The site on the COQ10 START domain-containing protein from Saccharomycetales, a coenzyme Q-binding protein, is lined mostly with aromatic and aliphatic side chains, along with a few basic and polar ones. A binder has to fit this oily surface without crowding it or burying polar groups that have no partner. Nothing here was measured: all structures and outcomes come from a structure prediction model.

Target sequence: MLRTAGRVRSLHLGNVFKQSEQSYTLSKKFDHPQSLVYQLISEVDKYHEFIPYCTDSFVRARDENSQPTTAGLRVGFREFEEEFTCDLQCKKPELVVAKSITHSLFKSLLTEWTVHSLGNEHCKAVLRLEYEFKNELYNQMSSFFATKVANLMFRAFEKRAYELAHSSSENK

Starting binder, a 64-residue minibinder with two helices: FIIMAAAGMRIVKKYQRKLKKLKDSGEATEENVKKLLEELKEELDKLLERAERIIDGEITEDDE

Folding the sequences together gives this model.
Amino acid sequence: MLRTAGRVRSLHLGNVFKQSEQSYTLSKKFDHPQSLVYQLISEVDKYHEFIPYCTDSFVRARDENSQPTTAGLRVGFREFEEEFTCDLQCKKPELVVAKSITHSLFKSLLTEWTVHSLGNEHCKAVLRLEYEFKNELYNQMSSFFATKVANLMFRAFEKRAYELAHSSSENK
Amino acid sequence: FIIMAAAGMRIVKKYQRKLKKLKDSGEATEENVKKLLEELKEELDKLLERAERIIDGEITEDDE
């Protein structure tokens, strides 16, 4: 009854549903230690210092290892400003997972940062994004937007890492 | 990710209103919708190009 024609329809439905929920994995090798790159990713309260459009950032709660568990971000562009709250789970120095508590923009959002050591002065950061916007037009834009945003974030972290490394060595 | 997506939300809402106007006027043809989506993509690209210039130190957020 349901199984012959339903099997074909189930395959089509999988394709349609996949169009609105998105999953991306992007990575970058850094010429910096795992600990430094993890520090930059996990110090959410410093994001307003170097991330475009972030006008304020703060940590609301920390675990027993002083790693953030709740953070807030203020985002501003032109005439708007909005504040978001994120839950985080951290495993220093290799894992930062963030979820948005505020759902004004997303039906769901998960970011997973994994930092792999490649030696004393090298690491690889892997970003896994899983999300669905509430706005269907935004979902249609999401593939090019997500990859461009991820690459910009990698550039921001790379530039910040360079500045911190050279600031300590060039203090003469 | 959420920072850049939130910055683009105003632009997306603008184009959602434009699309509604096309549907209400009966002008929501495949050609008109495609043109609207291309304009949206261009506006989002401009947002991200500005962010790139800020990271590179070419401009500040107060400049534009």

Mutations always refer to the binder. Each variant is built on the running best, initially the starting design, and compared with it.

Variant 1 is Arg10Pro, in the first helix, where the arginine lies against target Phe80. Predicted affinity is higher, and this becomes the running best. Proline keeps the same contact, so the contacts alone do not explain the gain, though a compact, uncharged ring may suit an aromatic neighbor better than a long, charged chain.

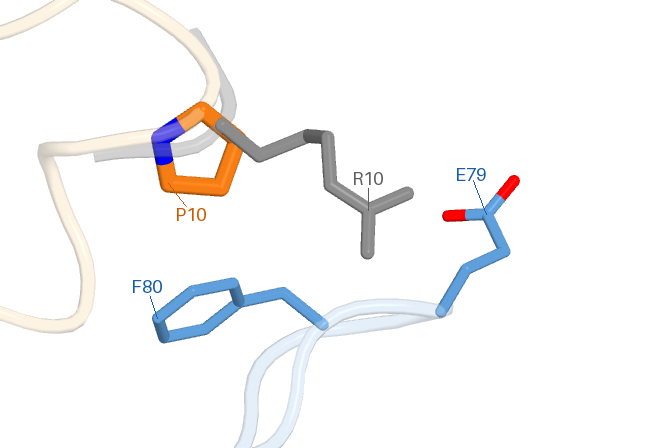
Arg10Pro beside target Glu79 and Phe80, with the old side chain in gray, the new one in orange and target residues in blue. Only one of the repeated predictions is pictured each time, with dashes for its possible hydrogen bonds; some don't hold up in repeat predictions, and the text doesn't count them.

Variant 2 combines Lys41Ala and Asp56Ser in the second helix. The lysine rests on target Phe144, and the aspartate forms a salt bridge with target Arg155. Predicted affinity hardly moves, so the running best stands. Ala41 still reaches Phe144, while Ser56 only grazes target Lys159, suggesting that the salt bridge is dispensable.

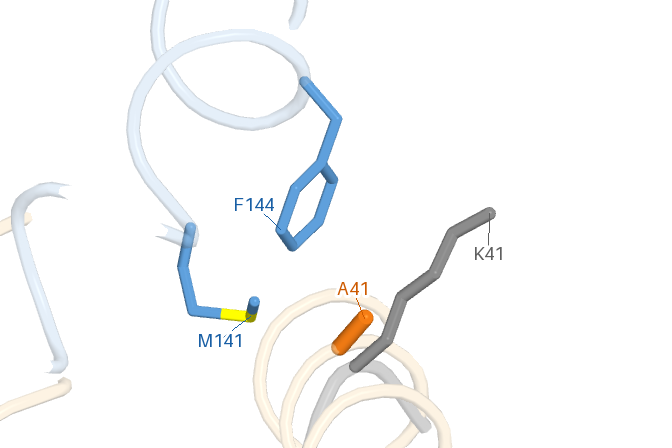
Lys41Ala with target Met141 and Phe144.

Variant 3 carries Ala5Val, Val12Met, Leu44Gln and Arg50Trp. On the target, Ala5 touches Phe133 and makes a backbone hydrogen bond to Tyr138, Val12 meets Asn135 and Tyr138, Leu44 lies against Tyr138, Met141 and Phe145, and Arg50 against Phe77. The set is dropped, as predicted affinity is lower. Val5 loses the hydrogen bond, Met12 extends to target Met141 and Ser142, and Trp50 finds little to touch. Gln44 bonds to the target backbone but brings an amide into an oily patch, one of several possible costs.

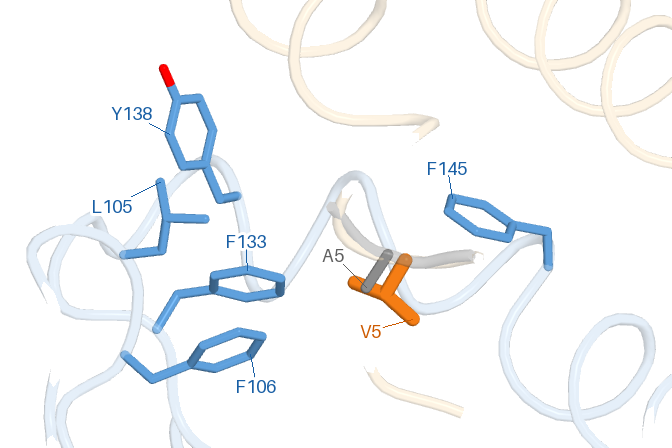
Ala5Val among target Phe106, Phe133, Tyr138 and Phe145.

Variant 4 pairs Pro10Tyr with Asp45Trp. The proline sits on target Phe80, while the aspartate touches target Phe144 and pairs with Lys148. Predicted affinity comes out lower, and neither is kept. Tyr10 additionally reaches target Phe77, and Trp45 lies against target Phe145 and Lys148. The added aromatic surface may not repay the lost salt bridge and the binder's lost contacts with Phe144.

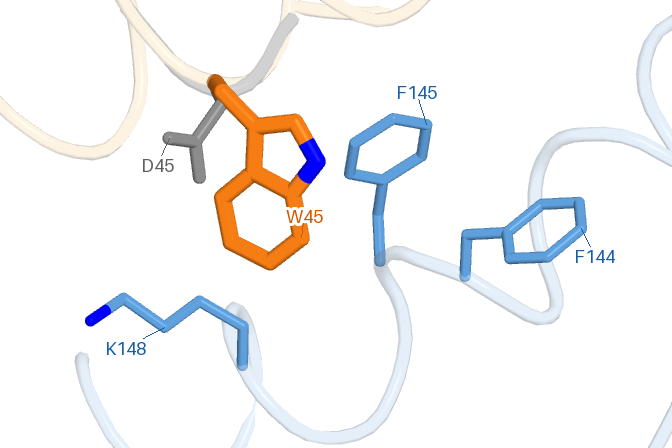
Asp45Trp with target Phe144, Phe145 and Lys148.

Variant 5 brings Ala6Pro, Leu37Phe, Glu38Lys and Arg50Tyr. Ala6 touches target Val75 and Phe84, Leu37 target Leu137 and Met141, and Arg50 target Phe77; Glu38 has no steady partner. There is no real change in predicted affinity, and the running best stays. Pro6 trades Val75 for target Leu105 and Phe106, Phe37 keeps only Leu137, Tyr50 moves to target Tyr53, and Lys38 remains free. Gains and losses may simply cancel.

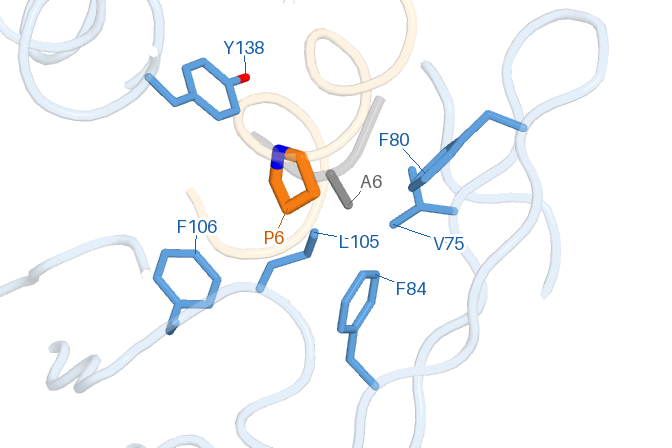
Ala6Pro near target Val75, Phe84, Leu105 and Phe106.

Variant 6 applies Leu40Thr, Asp45Asn, Leu48Met and Ile55Phe along the second helix. Leu40 covers target Leu137 and Met141, Asp45 pairs with target Lys148, Leu48 sits among target Phe145, Lys148, Val149 and Leu152, and Ile55 fits between target Pro52 and the helix bearing Ala156. Predicted affinity is far lower, and the variant is discarded. The model cannot place this binder reliably, so there are no new contacts to read. Disturbing so much of one binding face at once is a plausible cause.

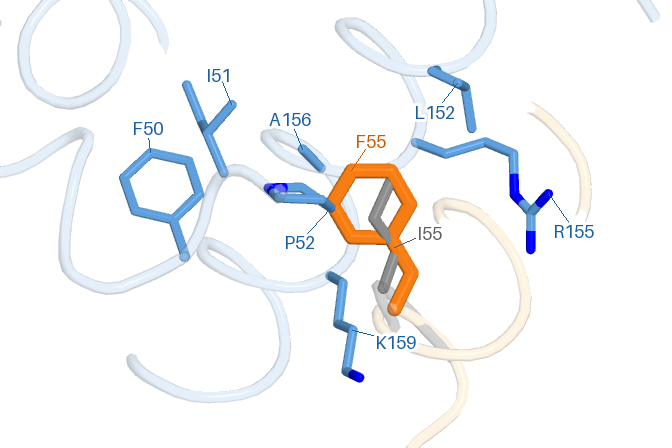
Ile55Phe with target Pro52, Leu152, Arg155, Ala156 and Lys159.

Variant 7 consists of Met4Phe and Glu52Gln. The methionine contacts target Pro52, Tyr53 and Val149; the glutamate touches target Leu152 and forms a salt bridge with Arg155. With predicted affinity higher, both join the running best. Phe4 keeps the old partners and adds target Ile51, Leu152 and Met153, while Gln52 stays in contact without the salt bridge. Better filling of a hydrophobic pocket is the likely reason, although neither mutation is tested alone.

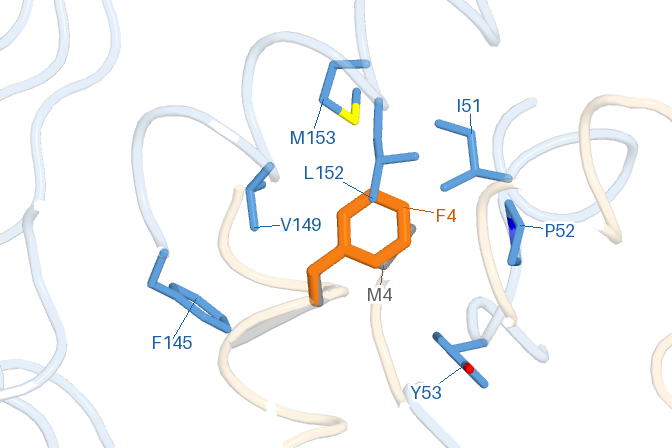
Met4Phe among target Ile51, Pro52, Tyr53, Val149, Leu152 and Met153.

Variant 8 introduces Met9Asn, Leu40Phe, Lys41Arg and Arg50Phe. On the target, Met9 touches Leu105 and Tyr138, Leu40 meets Met141, Lys41 spans Met141 and Phe144, and Arg50 now hydrogen-bonds to Tyr53. This lowers predicted affinity and is not carried forward. Asn9 exchanges Tyr138 for a hydrogen bond to target Glu82, Phe40 adds target Leu137 and Tyr138, Arg41 keeps its partners, and Phe50 touches Tyr53 without bonding. The losses at positions 9 and 50 may outweigh the additions.

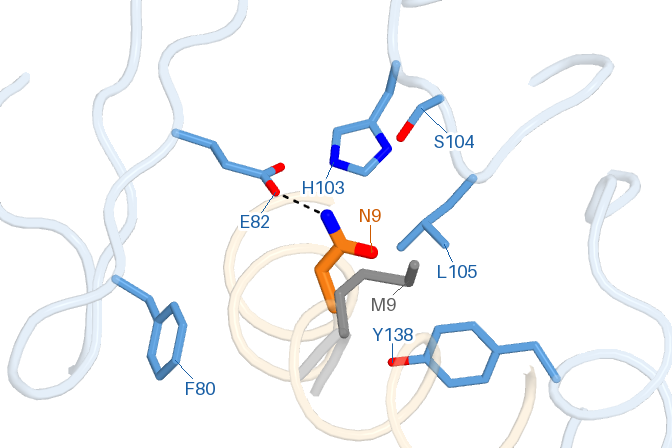
Met9Asn near target Glu82, Leu105 and Tyr138.

Variant 9 is Ile2Glu, at a residue lying against target Phe84, Phe106 and Leu109. Predicted affinity is about level, leaving the running best as it is. Glutamate keeps those neighbors and hydrogen-bonds to target Ser100, which may offset the cost of placing a charge among them.

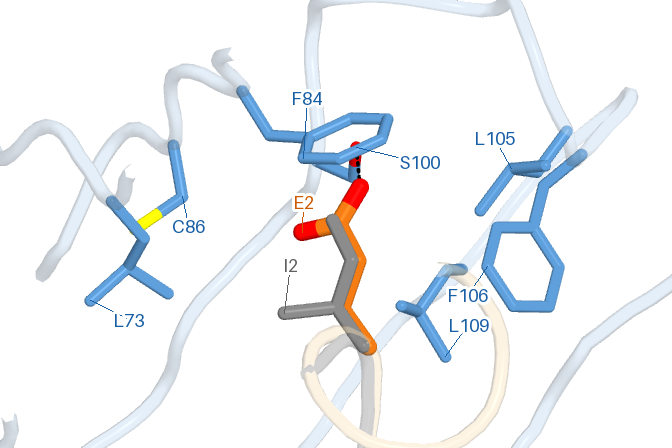
Ile2Glu with target Phe84, Ser100, Phe106 and Leu109.

Variant 10 tries Ile2Leu at the same spot, with Tyr15His, where the tyrosine only brushes target Leu137. Neither is adopted, since predicted affinity is essentially unchanged. Both new residues reproduce the old contacts, and position 2 appears tolerant of different shapes.

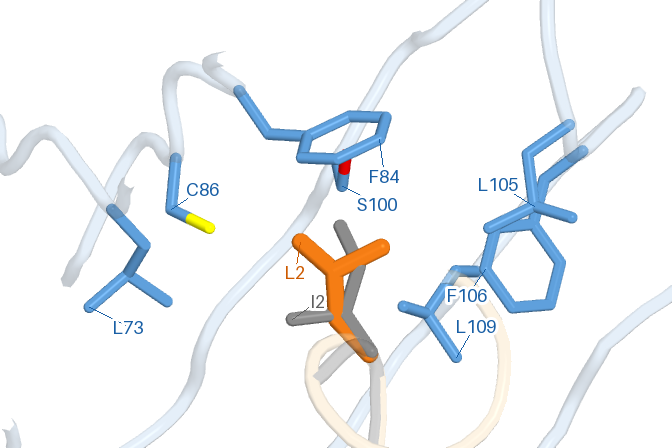
Ile2Leu with target Phe84, Phe106 and Leu109.

Variant 11 joins Ala5Val to Leu40Lys. Ala5 now touches target Phe133 and Phe145 and retains its backbone bond to Tyr138; Leu40 rests on target Met141. Lower predicted affinity rules the pair out. Val5 loses Phe145 and, as in variant 3, the hydrogen bond, while Lys40 scarcely reaches Met141. A branched side chain may be too bulky at position 5, but the lysine could also be responsible.

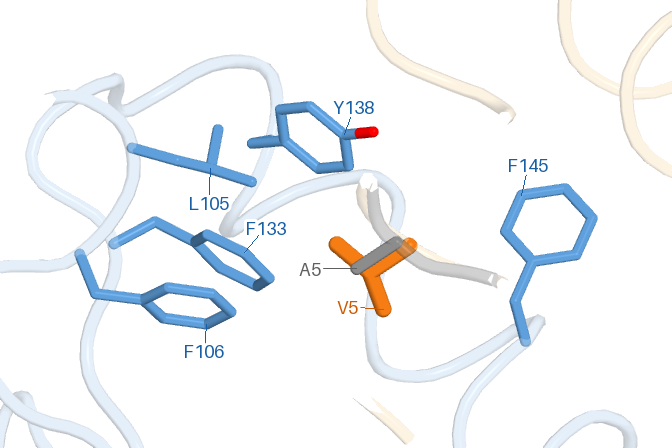
Ala5Val with target Phe133, Tyr138 and Phe145.

Variant 12 contains Phe1Met, Phe4Arg, Gly26Asn and Ala51Met. Phe1 is surrounded by target residues including Phe106, Leu109, Leu129, Tyr131 and Phe145, and Phe4 occupies its hydrophobic pocket. Gly26 has no steady contact, and Ala51 touches target Pro52 and Tyr53. Predicted affinity falls far lower, and all are discarded. Met1 shifts to target Thr111 and Met153, Arg4 loses Pro52 and Tyr53 while bonding to the target backbone, Met51 adds target Leu152, and Asn26 stays free. A charge in the pocket plausibly displaces the binder's N-terminus, though no mutation is isolated.

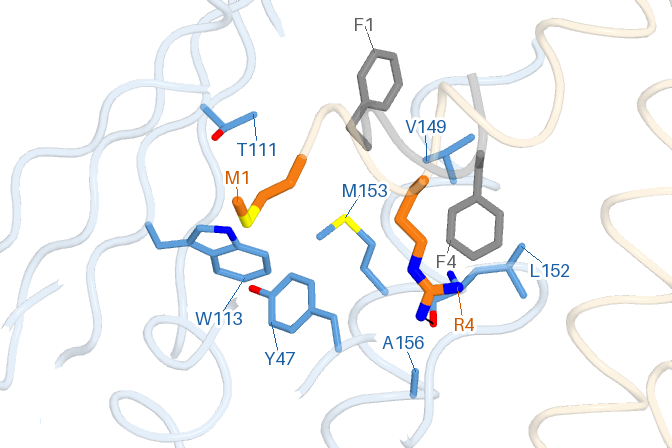
Phe1Met and Phe4Arg near target Thr111, Val149, Leu152 and Met153.

Variant 13 is Lys21Arg, at a first-helix position with no steady target contact. Predicted affinity stays much the same, as does the running best. The arginine also finds no partner, consistent with a conservative swap outside the interface.

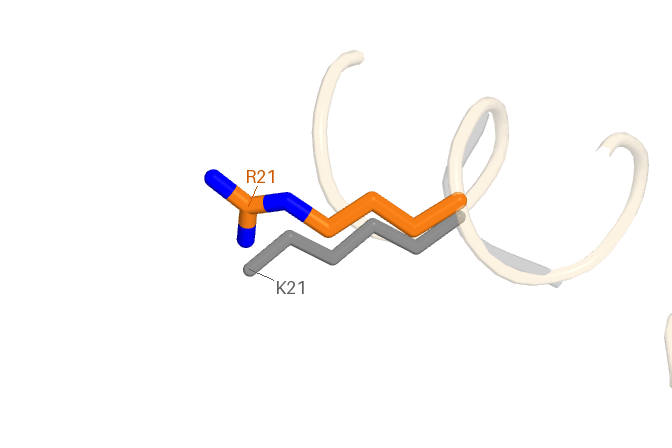
Lys21Arg, with no target residue close enough to be drawn.

Variant 14 is Leu48Phe, where leucine sits among target Phe145, Lys148, Val149 and Leu152. Predicted affinity is lower, so leucine stays. The ring keeps these partners, but binder Phe1, Leu40 and Leu44 lose their contacts with target Ala146, Met141 and Tyr138, respectively. The extra bulk probably nudges neighboring parts of the interface out of place.

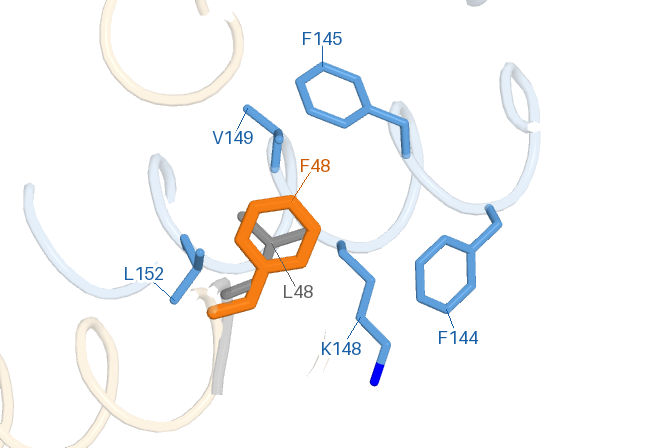
Leu48Phe with target Phe145, Lys148, Val149 and Leu152.

Variant 15 makes Ala7Ser and Leu47Arg. Both original residues touch target Tyr53, and Leu47 also makes a backbone bond to it and meets target Phe77. The result is lower predicted affinity, and the pair is left behind. The new residues keep these contacts, although binder Arg50 loses its bond to Tyr53. This aromatic patch may prefer nonpolar neighbors.

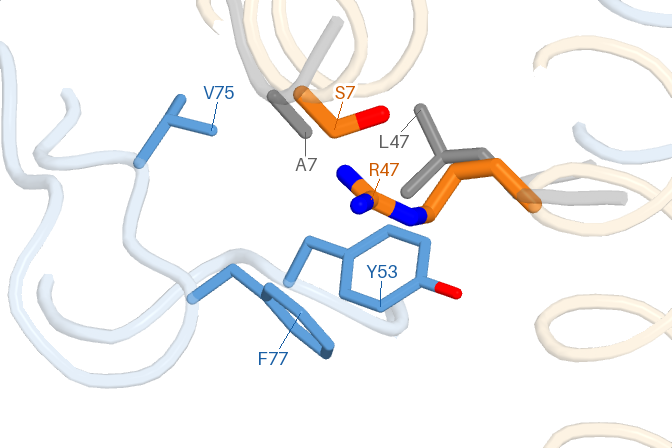
Leu47Arg and Ala7Ser with target Tyr53, Val75 and Phe77.

Variant 16 combines Phe1Met, Ile2Glu, Val33Ile and Glu49Asn. Phe1 and Ile2 lie in the hydrophobic cluster around target Phe106 and Leu109, Val33 has no steady partner, and Glu49 skims target Lys148. Predicted affinity is higher, making this the running best. Unlike in variant 12, Met1 keeps most of the phenylalanine's neighbors. Glu2 bonds to target Ser100, Ile33 reaches target Leu13, and Asn49 hydrogen-bonds to Lys148. Since Ile2Glu alone is neutral, the gain probably involves the other mutations, whose shares are unknown.

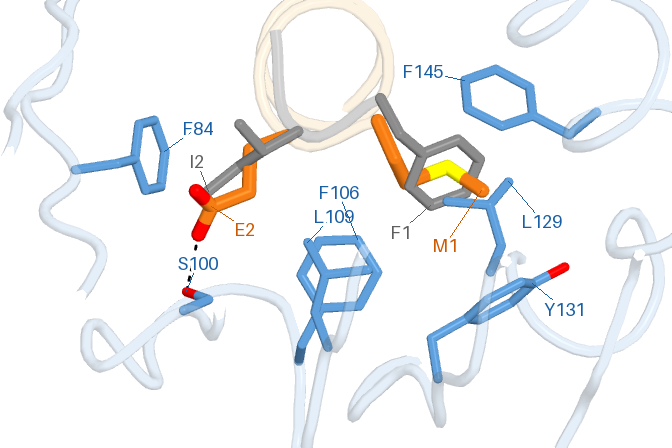
Phe1Met and Ile2Glu with target Ser100, Phe106, Leu109, Leu129 and Tyr131.

Variant 17 applies Met9Asn and Leu48Phe. Met9 touches target Leu105 and Tyr138, and Leu48 touches target Phe145, Lys148 and Leu152. Predicted affinity ends up lower, and the running best is retained. Asn9 loses Tyr138, and Phe48 adds target Phe144 while binder residues 1, 2 and 5 each lose some contact. This fits the crowding inferred in variant 14, though the asparagine may contribute.

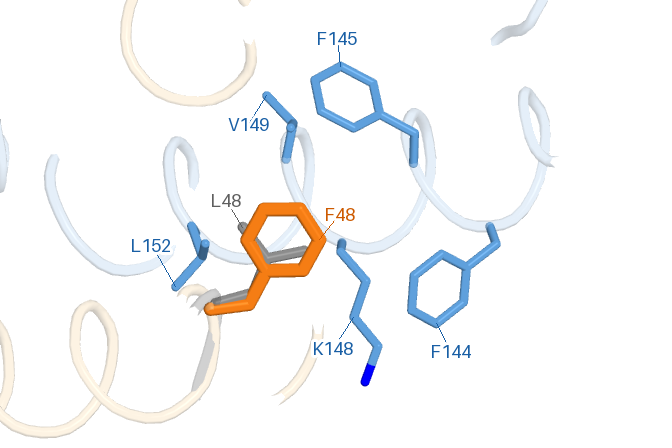
Leu48Phe with target Phe144, Phe145, Lys148 and Leu152.

The overall best is variant 16, carrying Phe1Met, Ile2Glu, Met4Phe, Arg10Pro, Val33Ile, Glu49Asn and Glu52Gln. Its predicted affinity is far higher than that of the starting design, and its interface is modelled with confidence.

Final sequence: MEIFAAAGMPIVKKYQRKLKKLKDSGEATEENIKKLLEELKEELDKLLNRAQRIIDGEITEDDE

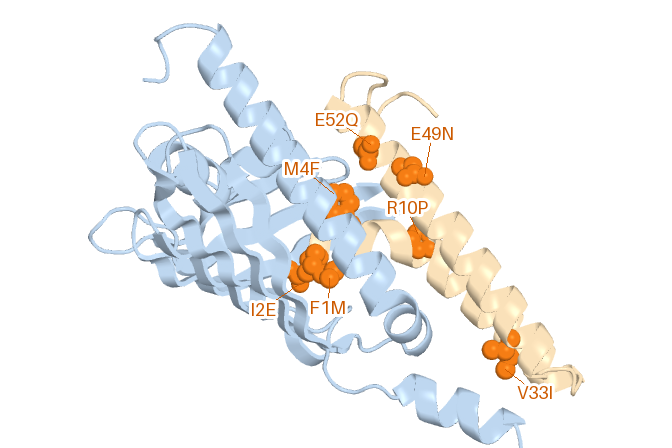
The whole final complex, with the target in pale blue, the binder in pale orange and side chains that differ from the start as orange spheres.

The predictions favor a binder whose N-terminal residues fill the target's hydrophobic pockets: methionine or phenylalanine at position 1, isoleucine at 3 (never varied), phenylalanine at 4 and a small alanine at 5. Position 2 accepts an aliphatic residue or a glutamate that reaches target Ser100. Methionine at 9 and proline at 10 cover the surface around target Leu105 and Phe80.

On the second helix, they favor leucines at 40, 44, 47 and 48 and isoleucine at 55, with Asp45 and Asn49 meeting target Lys148. Salt bridges to target Arg155 appear optional. The clearest thing to avoid is phenylalanine at 48. On the weaker evidence of combined mutations, the predictions also disfavor valine at 5, tryptophan at 45, and polar or charged side chains at 4, 7, 9, 40, 44 and 47.